Substitutions in a minibinder against a DUF302 domain-containing protein

Target, a DUF302 domain-containing protein: MSEDPLKKLSDLASEAHTRIQQVHQHINPVVGVRRGMRDIGIPADAMTIDCLRTRRRIVLVLHDEDPGVLLYQFSTIDEDIGLDFQRMAMADVNVATLFSWMEDYFSDEAPDSPIH

Starting binder, a helical design of 68 residues: DIEFEIIFALFFFEFRRALKSGDKEDLEKFKKLLEKFRREIKKNGFSSKEFEELLDELERKVEEKLNS

Here is the predicted structure of the unmutated complex.
Amino acid sequence: MSEDPLKKLSDLASEAHTRIQQVHQHINPVVGVRRGMRDIGIPADAMTIDCLRTRRRIVLVLHDEDPGVLLYQFSTIDEDIGLDFQRMAMADVNVATLFSWMEDYFSDEAPDSPIH
Amino acid sequence: DIEFEIIFALFFFEFRRALKSGDKEDLEKFKKLLEKFRREIKKNGFSSKEFEELLDELERKVEEKLNS
Repeated sequence: MSEDPLKKLSDLASEAHTRIQQVHQHINPVVGVRRGMRDIGIPADAMTIDCLRTRRRIVLVLHDEDPGVLLYQFSTIDEDIGLDFQRMAMADVNVATLFSWMEDYFSDEAPDSPIH
Repeated sequence: DIEFEIIFALFFFEFRRALKSGDKEDLEKFKKLLEKFRREIKKNGFSSKEFEELLDELERKVEEKLNS
């Protein structure tokens, strides 16, 4: 029997989404789960968290050969993602982690921000 | 298209992992992955001359490592 780290990550993201909506009603990220990597032989699952308002994206990857590790990137919807992932221990990933990422990364380009 | 971008990023991650390891088993595993990736990009219409040349270069580097 294997633990399902994707289920765990999904539950954390769902709770973080609930909390972000309670505090910042204008931050309404869209969560997507992607498993197509397995069809081509890459033993990994991915999750995307998209802020359509700011066009910012968080990419999360769980690789079977890196158990207990979360691979992640901060990217944008409009650009190709990078080839390098940051790493952290899944044991350090909790609701507050994802909430903080959503709060920090998705609030910088609210519609009332200065135009550059 | 994001799923393909993730697939490609992880494909490249596997390439770098295999080269860093240098183990014959890991390099052969990547060659099998490369073969499957070529079929998938062709089947899904993502193939281009530039992309195929990139894949050829990755394969060449793996073959050099296997034969060194």

The site is a hydrophobic patch that includes target Met37, Ile40, Ile42, Val61 and Phe85, bordered by charged residues such as Arg34, Glu65, Asp66 and Asp84. The binder lays its first helix across the patch, with its second helix at one edge. All structures and outcomes here are predictions from evaluating computer-modelled interfaces, not measurements. Each trial alters the binder and is compared with the baseline, the best design up to that point.

Trial 1. What happens on changing phenylalanine 13 to tyrosine, glutamate 14 to serine and leucine 33 to valine? Phe13 rests on target Leu71, Glu14 hydrogen-bonds to target His63 near the like-charged Glu65, and Leu33 covers target Gly41 and Ile42. Result: The design ranks higher and becomes the baseline, carrying all three substitutions forward. Tyr13 keeps target Leu71, adds His63 and hydrogen-bonds to Asp66 and Arg87. Ser14 makes little contact, and Val33 keeps the leucine's partners. The new hydroxyl on the ring is a plausible source of the gain, though it is not tested alone.

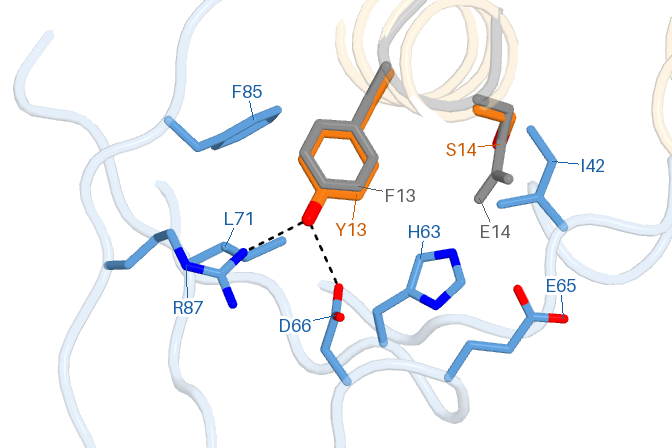
Phenylalanine 13 to tyrosine and glutamate 14 to serine near target His63, Asp66, Leu71 and Arg87, with old side chains gray, new ones orange and target residues blue. Here and below, any dashes link polar atoms that lie close in one sampled model; only those that persist from model to model count as bonds in the text.

Trial 2. How does the design respond to isoleucine 6 to leucine and arginine 16 to glutamine? Ile6 sits against target Met37, Ala46 and Val59. Arg16 forms a salt bridge with target Asp84 and hydrogen-bonds to the Leu83 backbone. Result: The predicted effect is negative. Leu6 trades target Met37 and Val59 for Arg34 and Ile81, while Gln16 makes no lasting contact. Either the altered packing or the missing charge pair could be responsible.

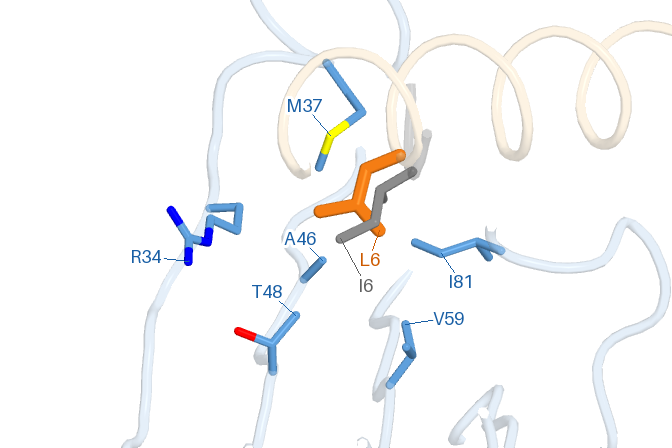
Isoleucine 6 to leucine, with target Arg34, Met37, Ala46, Val59 and Ile81.

Trial 3. What follows from arginine 17 to leucine and glutamate 40 to alanine? Arg17 pairs with target Glu65 and Asp66, and binder Glu40 leans on target Ile40. Result: The design ranks far lower. Leu17 loses hold of the target, and Ala40 only grazes it. A neutral leucine cannot complement the acidic loop, which probably accounts for part of the drop.

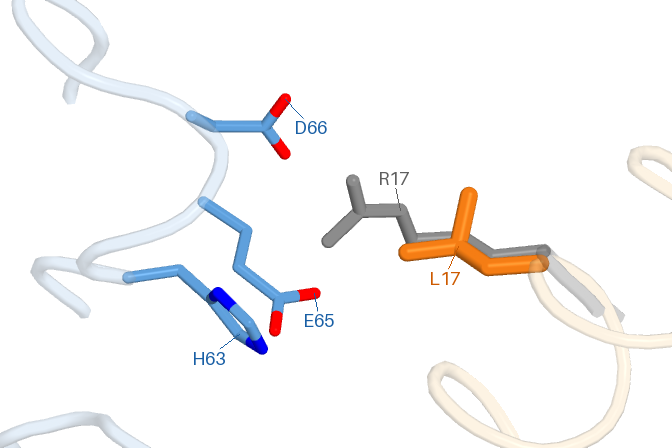
Arginine 17 to leucine, with target His63, Glu65 and Asp66.

Trial 4. What comes of isoleucine 6 to tryptophan, isoleucine 7 to tryptophan and leucine 10 to tyrosine? All three original residues touch target Met37, and Leu10 also meets target Ile42, Val61 and Phe85. Result: The predicted effect is strongly negative. No reliable binding arrangement emerges, so new contacts cannot be read. Three large rings may overcrowd the middle of the interface.

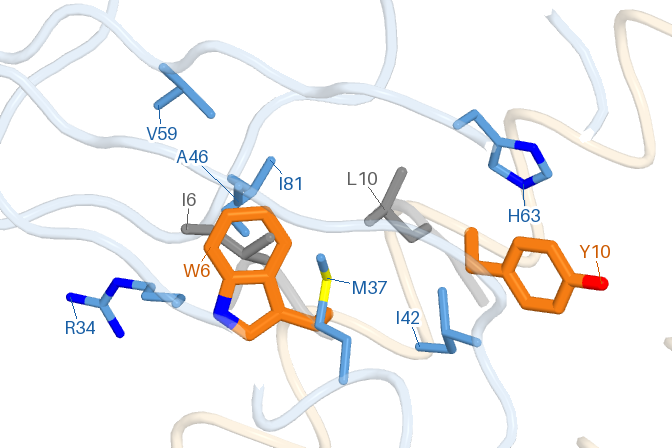
Isoleucine 6 to tryptophan and leucine 10 to tyrosine, with target Met37, Ile42, Ala46 and Val59.

Trial 5. How do phenylalanine 37 to isoleucine and glutamate 40 to asparagine fare? Both original residues lie on the second helix, against target Ile40. Result: This variant ranks much lower. Asn40 keeps the contact, but Ile37 hardly reaches it, and binder Leu10 loses target Met37. The phenylalanine may help support the first helix's position.

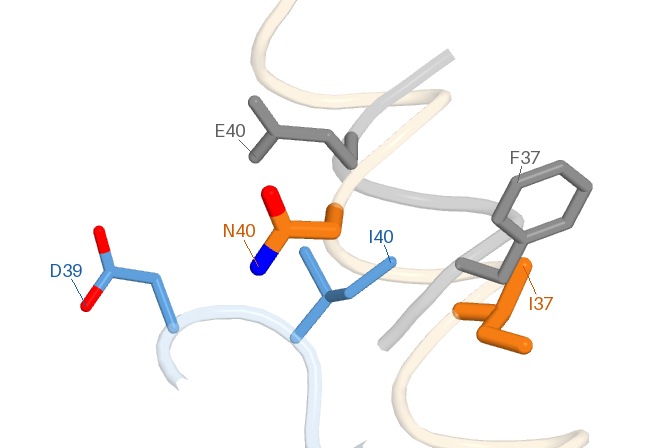
Phenylalanine 37 to isoleucine and glutamate 40 to asparagine, with target Asp39 and Ile40.

Trial 6. What is the effect of isoleucine 2 to tryptophan and isoleucine 6 to histidine? Ile2 lies against target Arg34 and Arg57, and Ile6 against target Met37, Ala46 and Val59. Result: The design falls far below the baseline. The complex cannot be modelled with confidence. Tryptophan's bulk or histidine's polarity may be at fault, but there are no contacts to judge by.

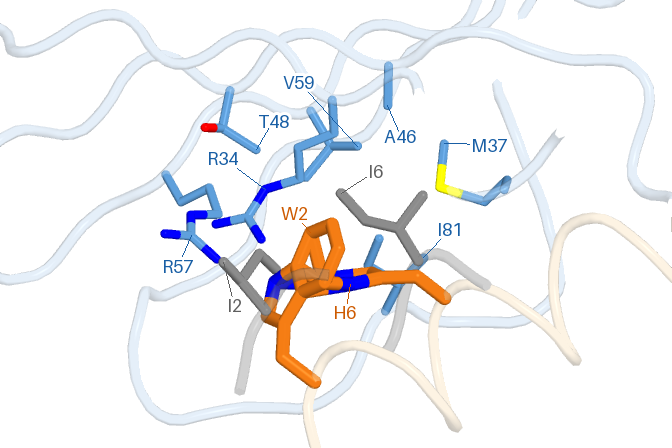
Isoleucine 2 to tryptophan and isoleucine 6 to histidine, with target Arg34, Met37, Ala46 and Arg57.

Trial 7. What about isoleucine 2 to aspartate, phenylalanine 12 to asparagine and arginine 17 to histidine? Ile2 touches target Arg34 and Arg57, Phe12 covers target Leu83, and Arg17 pairs with target Glu65 and Asp66. Result: The predicted effect is large and negative. Asp2 forms salt bridges with those target arginines, and Asn12 still meets target Leu83, but His17 only brushes target Glu65. The new charge pairs apparently cannot offset the other changes, which again include removing Arg17.

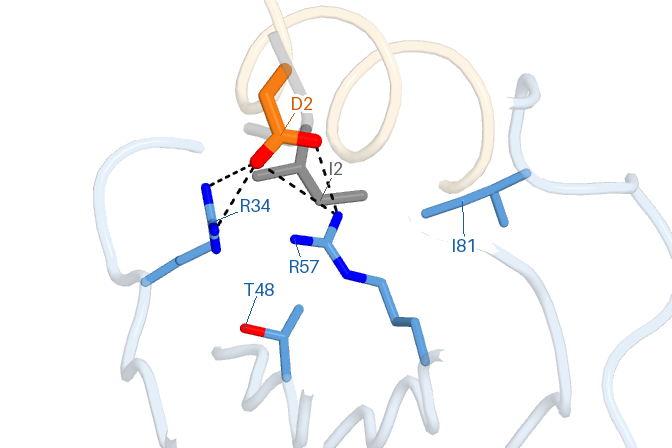
Isoleucine 2 to aspartate, with target Arg34, Thr48, Arg57 and Ile81.

Trial 8. Where do isoleucine 7 to valine and tyrosine 13 to asparagine leave the design? Ile7 contacts target Gly36 and Met37. Tyr13 lies on target His63 and Leu71 and hydrogen-bonds to Asp66 and Arg87. Result: It ranks far lower. Val7 reaches target Met37, Ile40 and Ile42, while Asn13 exchanges all the tyrosine's partners for a hydrogen bond to the target's Leu83 backbone. Asparagine is polar but probably lacks the necessary reach and ring surface.

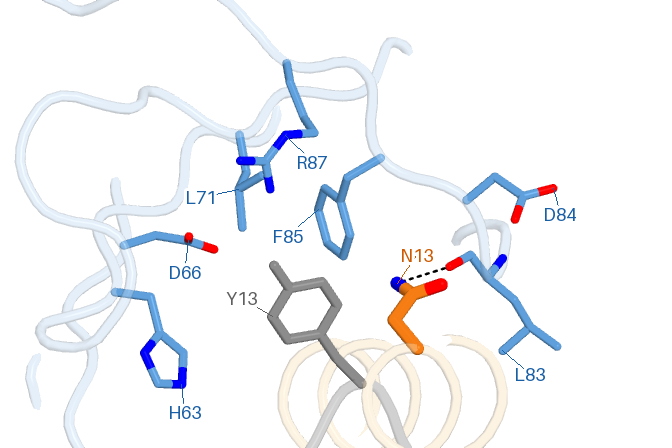
Tyrosine 13 to asparagine, with target His63, Asp66, Leu71, Leu83 and Arg87.

Trial 9. What happens with isoleucine 6 to phenylalanine, leucine 10 to methionine and valine 33 to glutamate? Ile6 and Leu10 sit on the hydrophobic patch around target Met37, and Val33 covers target Gly41 and Ile42. Result: The effect is predicted to be strongly negative. Phe6 and Met10 spread over more of the target, but Glu33 gives up its packing and lies near target Glu65. Repulsion between these acids may contribute, and wider contact need not mean a better fit.

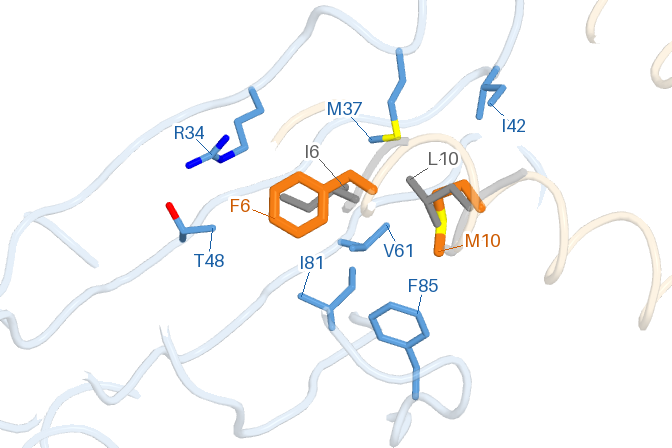
Isoleucine 6 to phenylalanine and leucine 10 to methionine, with target Met37, Ile42, Val61, Ile81 and Phe85.

Trial 10. How does the design take leucine 10 to isoleucine, phenylalanine 12 to tryptophan and lysine 36 to tyrosine? Leu10 touches target Met37, Ile42, Val61 and Phe85. Phe12 meets target Leu83, and Lys36 meets target Ile40. Result: Its rank drops sharply. The new rings keep those partners, but Ile10 loses target Ile42 and Phe85. Isoleucine branches closer to the backbone than leucine and may fill this spot less well.

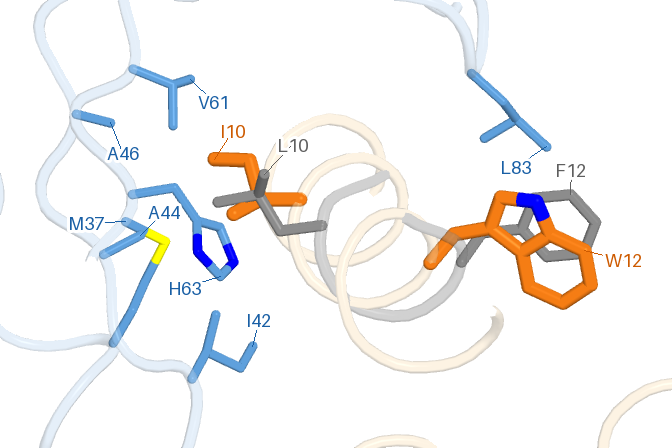
Leucine 10 to isoleucine and phenylalanine 12 to tryptophan, with target Met37, Ile42, Val61 and Leu83.

Trial 11. What do alanine 9 to lysine and arginine 16 to tyrosine bring? Ala9 nestles against target Ile81 and Phe85, and Arg16 engages target Asp84 and the Leu83 backbone. Result: The design ranks lower. Lys9 gains a salt bridge to target Asp80 and hydrogen bonds to Gln73 and nearby backbone. However, binder Glu5 loses its bond to the target's Ile81 backbone, and Tyr16 only skims target Leu83. The polar losses may outweigh the gains.

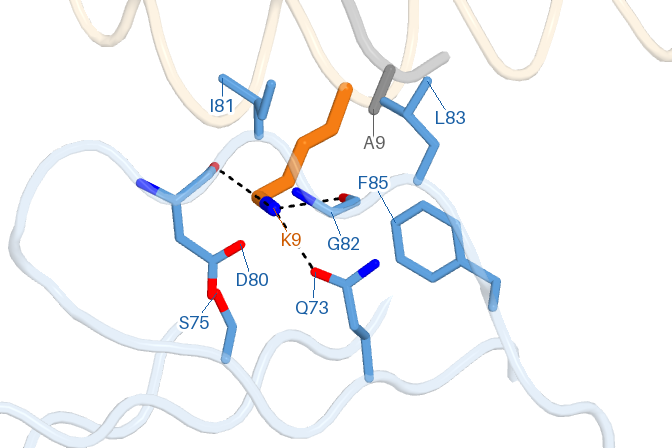
Alanine 9 to lysine, with target Gln73, Asp80, Ile81, Gly82 and Phe85.

Trial 12. What follows from isoleucine 7 to phenylalanine, phenylalanine 12 to leucine and arginine 16 to tyrosine? Ile7 touches target Gly36 and Met37, Phe12 rests on target Leu83, and Arg16 pairs with target Asp84. Result: The predicted effect is markedly negative. Phe7 retains only target Met37, while Leu12 and Tyr16 both lean on target Leu83. Hydrophobic contact there seems not to replace the salt bridge, though the ring at position 7 could also hurt.

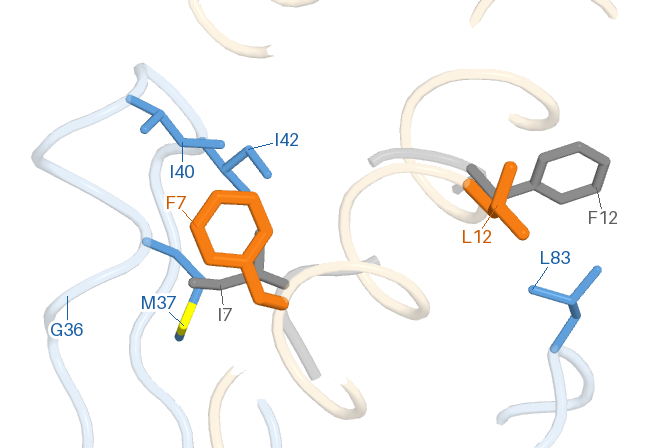
Isoleucine 7 to phenylalanine and phenylalanine 12 to leucine, with target Gly36, Met37 and Leu83.

Trial 13. How do glutamate 3 to arginine, isoleucine 7 to phenylalanine and alanine 9 to isoleucine compare? Glu3 touches target Arg34 and hydrogen-bonds to the Gly36 backbone. Ile7 meets target Gly36 and Met37, and Ala9 meets target Ile81 and Phe85. Result: The variant ranks far lower, with no dependable placement on the target. Arg3 might be repelled by target Arg34, and the larger side chains might crowd the interface, but both ideas are conjecture.

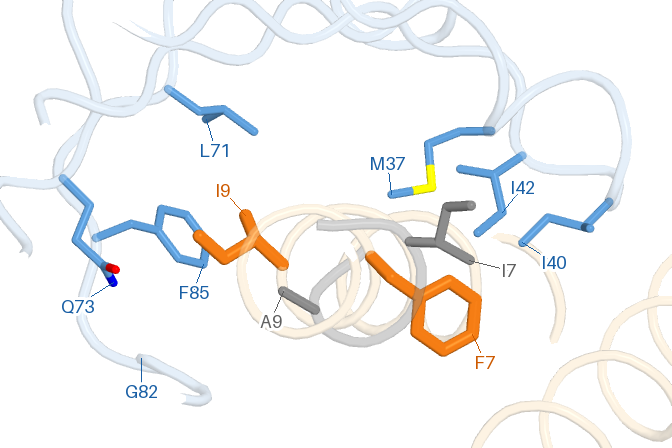
Isoleucine 7 to phenylalanine and alanine 9 to isoleucine, with target Met37, Ile40, Gly82 and Phe85.

Trial 14. What comes of isoleucine 7 to leucine and serine 14 to glutamate? Ile7 contacts target Gly36 and Met37, while Ser14 has only glancing contact with target Ile42 and His63. Result: The predicted effect is positive, and both substitutions enter the baseline. Leu7 lies against target Met37 and Ile40. Glu14, the starting residue restored, reaches target Ile42 and hydrogen-bonds to His63. Binder Glu3 also gains a salt bridge with target Arg34. Better hydrophobic fit and the recovered hydrogen bond may both help.

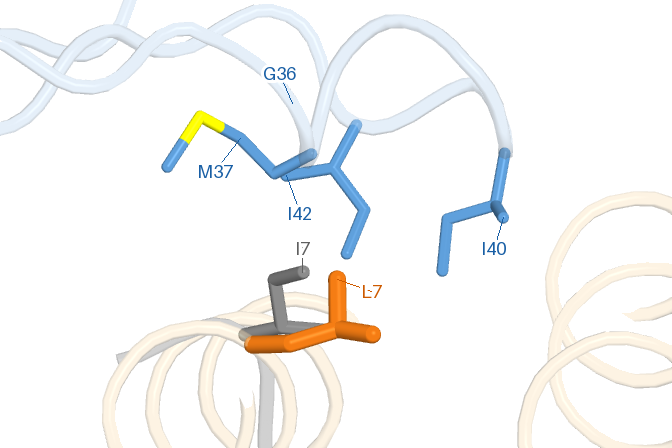
Isoleucine 7 to leucine, with target Gly36, Met37, Ile40 and Ile42.

Trial 15. What is the effect of valine 33 to phenylalanine and lysine 36 to tyrosine? Val33 covers target Gly41 and Ile42, and Lys36 lies along target Ile40. Result: The design ranks much lower, and its position on the target is uncertain. There may be too little room for these rings between the second helix and the target loop.

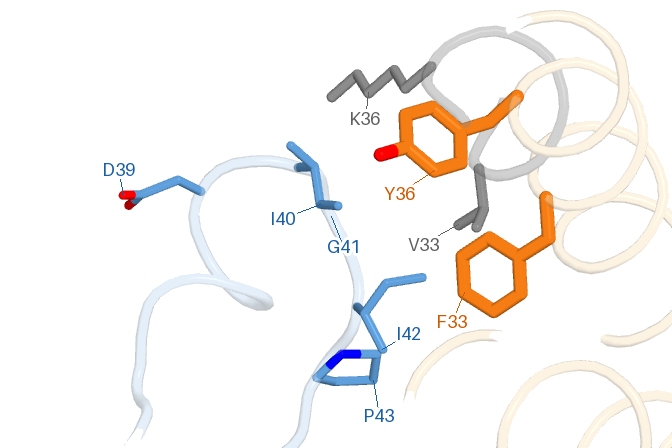
Valine 33 to phenylalanine and lysine 36 to tyrosine, with target Ile40, Gly41, Ile42 and Pro43.

Trial 16. What happens on changing lysine 43 to glutamate and glutamate 50 to arginine? These residues, on the second and third helices, have no regular contact with the target. Result: The predicted effect is strongly negative. Glu43 stays clear, and Arg50 just brushes target Asp80. Binder Glu3 loses its salt bridge and Glu14 its packing, but the substituted residues' own contacts do not explain the drop.

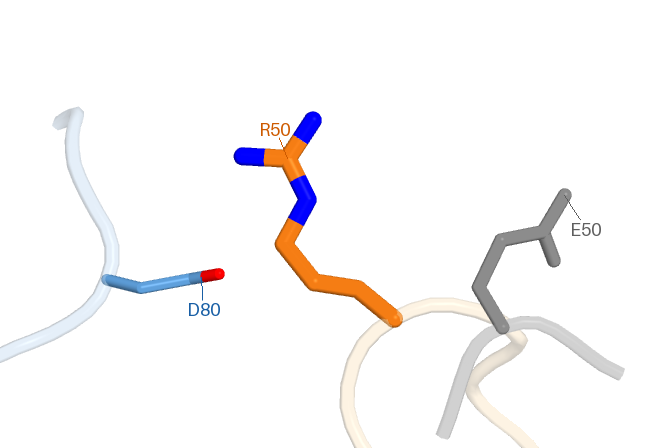
Glutamate 50 to arginine near target Asp80, with the old binder overlaid on the new pose.

Trial 17. What about isoleucine 6 to alanine, alanine 9 to serine and phenylalanine 11 to isoleucine? Ile6 now rests on target Ala46, Ala9 meets target Ile81 and Phe85, and Phe11 grazes target Ile42. Result: This design ranks lower. The binder shifts, with Ser9 hydrogen-bonding to target Gln73 and Asp80, Ile11 reaching target Met37 and Ile40, and Ala6 making little contact. Binder Glu3 loses target Arg34. Reduced packing at position 6 and the displacement probably cost more than the new bonds return.

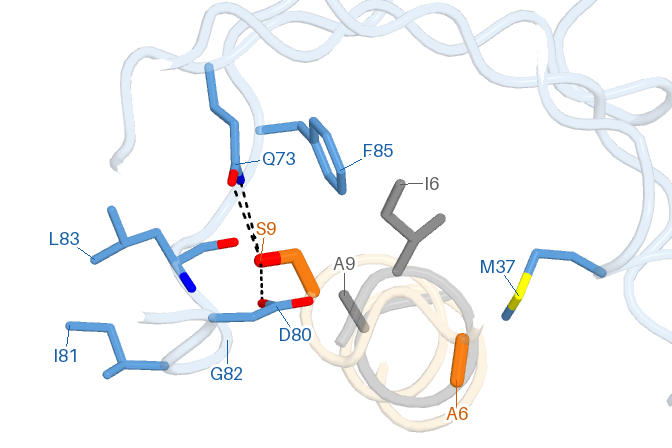
Isoleucine 6 to alanine and alanine 9 to serine, with target Met37, Gln73, Asp80 and Phe85.

Trial 18. How do alanine 9 to serine, leucine 10 to proline and leucine 54 to methionine fare? Ala9 touches target Ile81 and Phe85, Leu10 contacts target Met37, Ile42, Val61 and Phe85, and Leu54 is away from the interface. Result: The design ranks far below the baseline. The binder shifts, Ser9 bonds to target Gln73 and Asp80, and Pro10 keeps only target Phe85. Met54 stays clear. Proline likely both empties the central position and disturbs the helix.

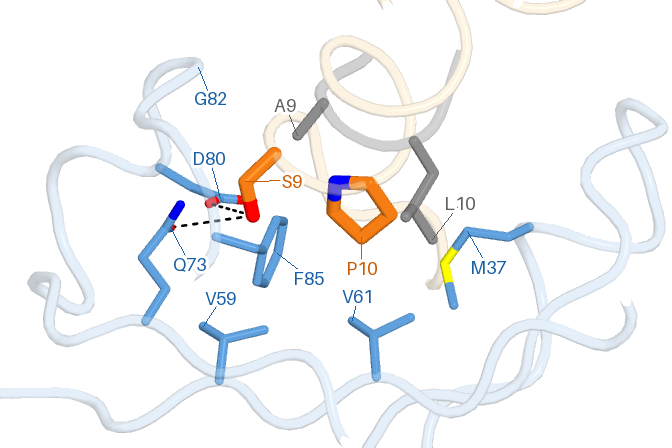
Alanine 9 to serine and leucine 10 to proline, with target Met37, Val61, Gln73, Asp80 and Phe85.

The best design overall comes from trial 14. It ranks higher than the start, has a confidently predicted interface, and differs by isoleucine 7 to leucine, phenylalanine 13 to tyrosine and leucine 33 to valine.

Final binder: DIEFEILFALFFYEFRRALKSGDKEDLEKFKKVLEKFRREIKKNGFSSKEFEELLDELERKVEEKLNS

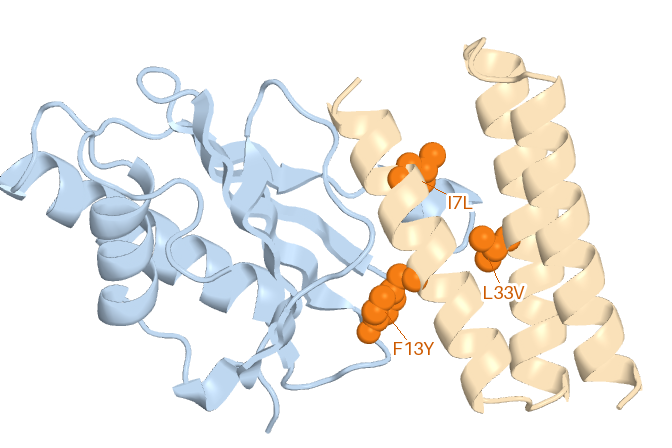
The final complex, with the target pale blue, the binder pale orange and side chains that differ from the start as orange spheres.

What does this target want from a binder? Since every trial combines substitutions, preferences at single positions are inferred. The predictions favor a first helix with aliphatic side chains at its center: Leu10 against target Met37, Ile42, Val61 and Phe85, Leu7 against target Met37 and Ile40, Ile6 over target Ala46, and a small Ala9 beside target Ile81 and Phe85. Binder Ile2 and Phe12 extend this packing, and Val33, Lys36 and Phe37 cover the target's Ile40 to Ile42 edge.

Around that core, the predictions favor long polar side chains with matching partners: Tyr13 for target Asp66 and Arg87, Glu14 for target His63, Glu3 for target Arg34, Arg16 for target Asp84, and Arg17 for target Glu65 and Asp66. They argue against removing either binder arginine, placing rings at positions 6, 7, 10, 33 or 36, putting an acid at 33, or introducing proline into the first helix.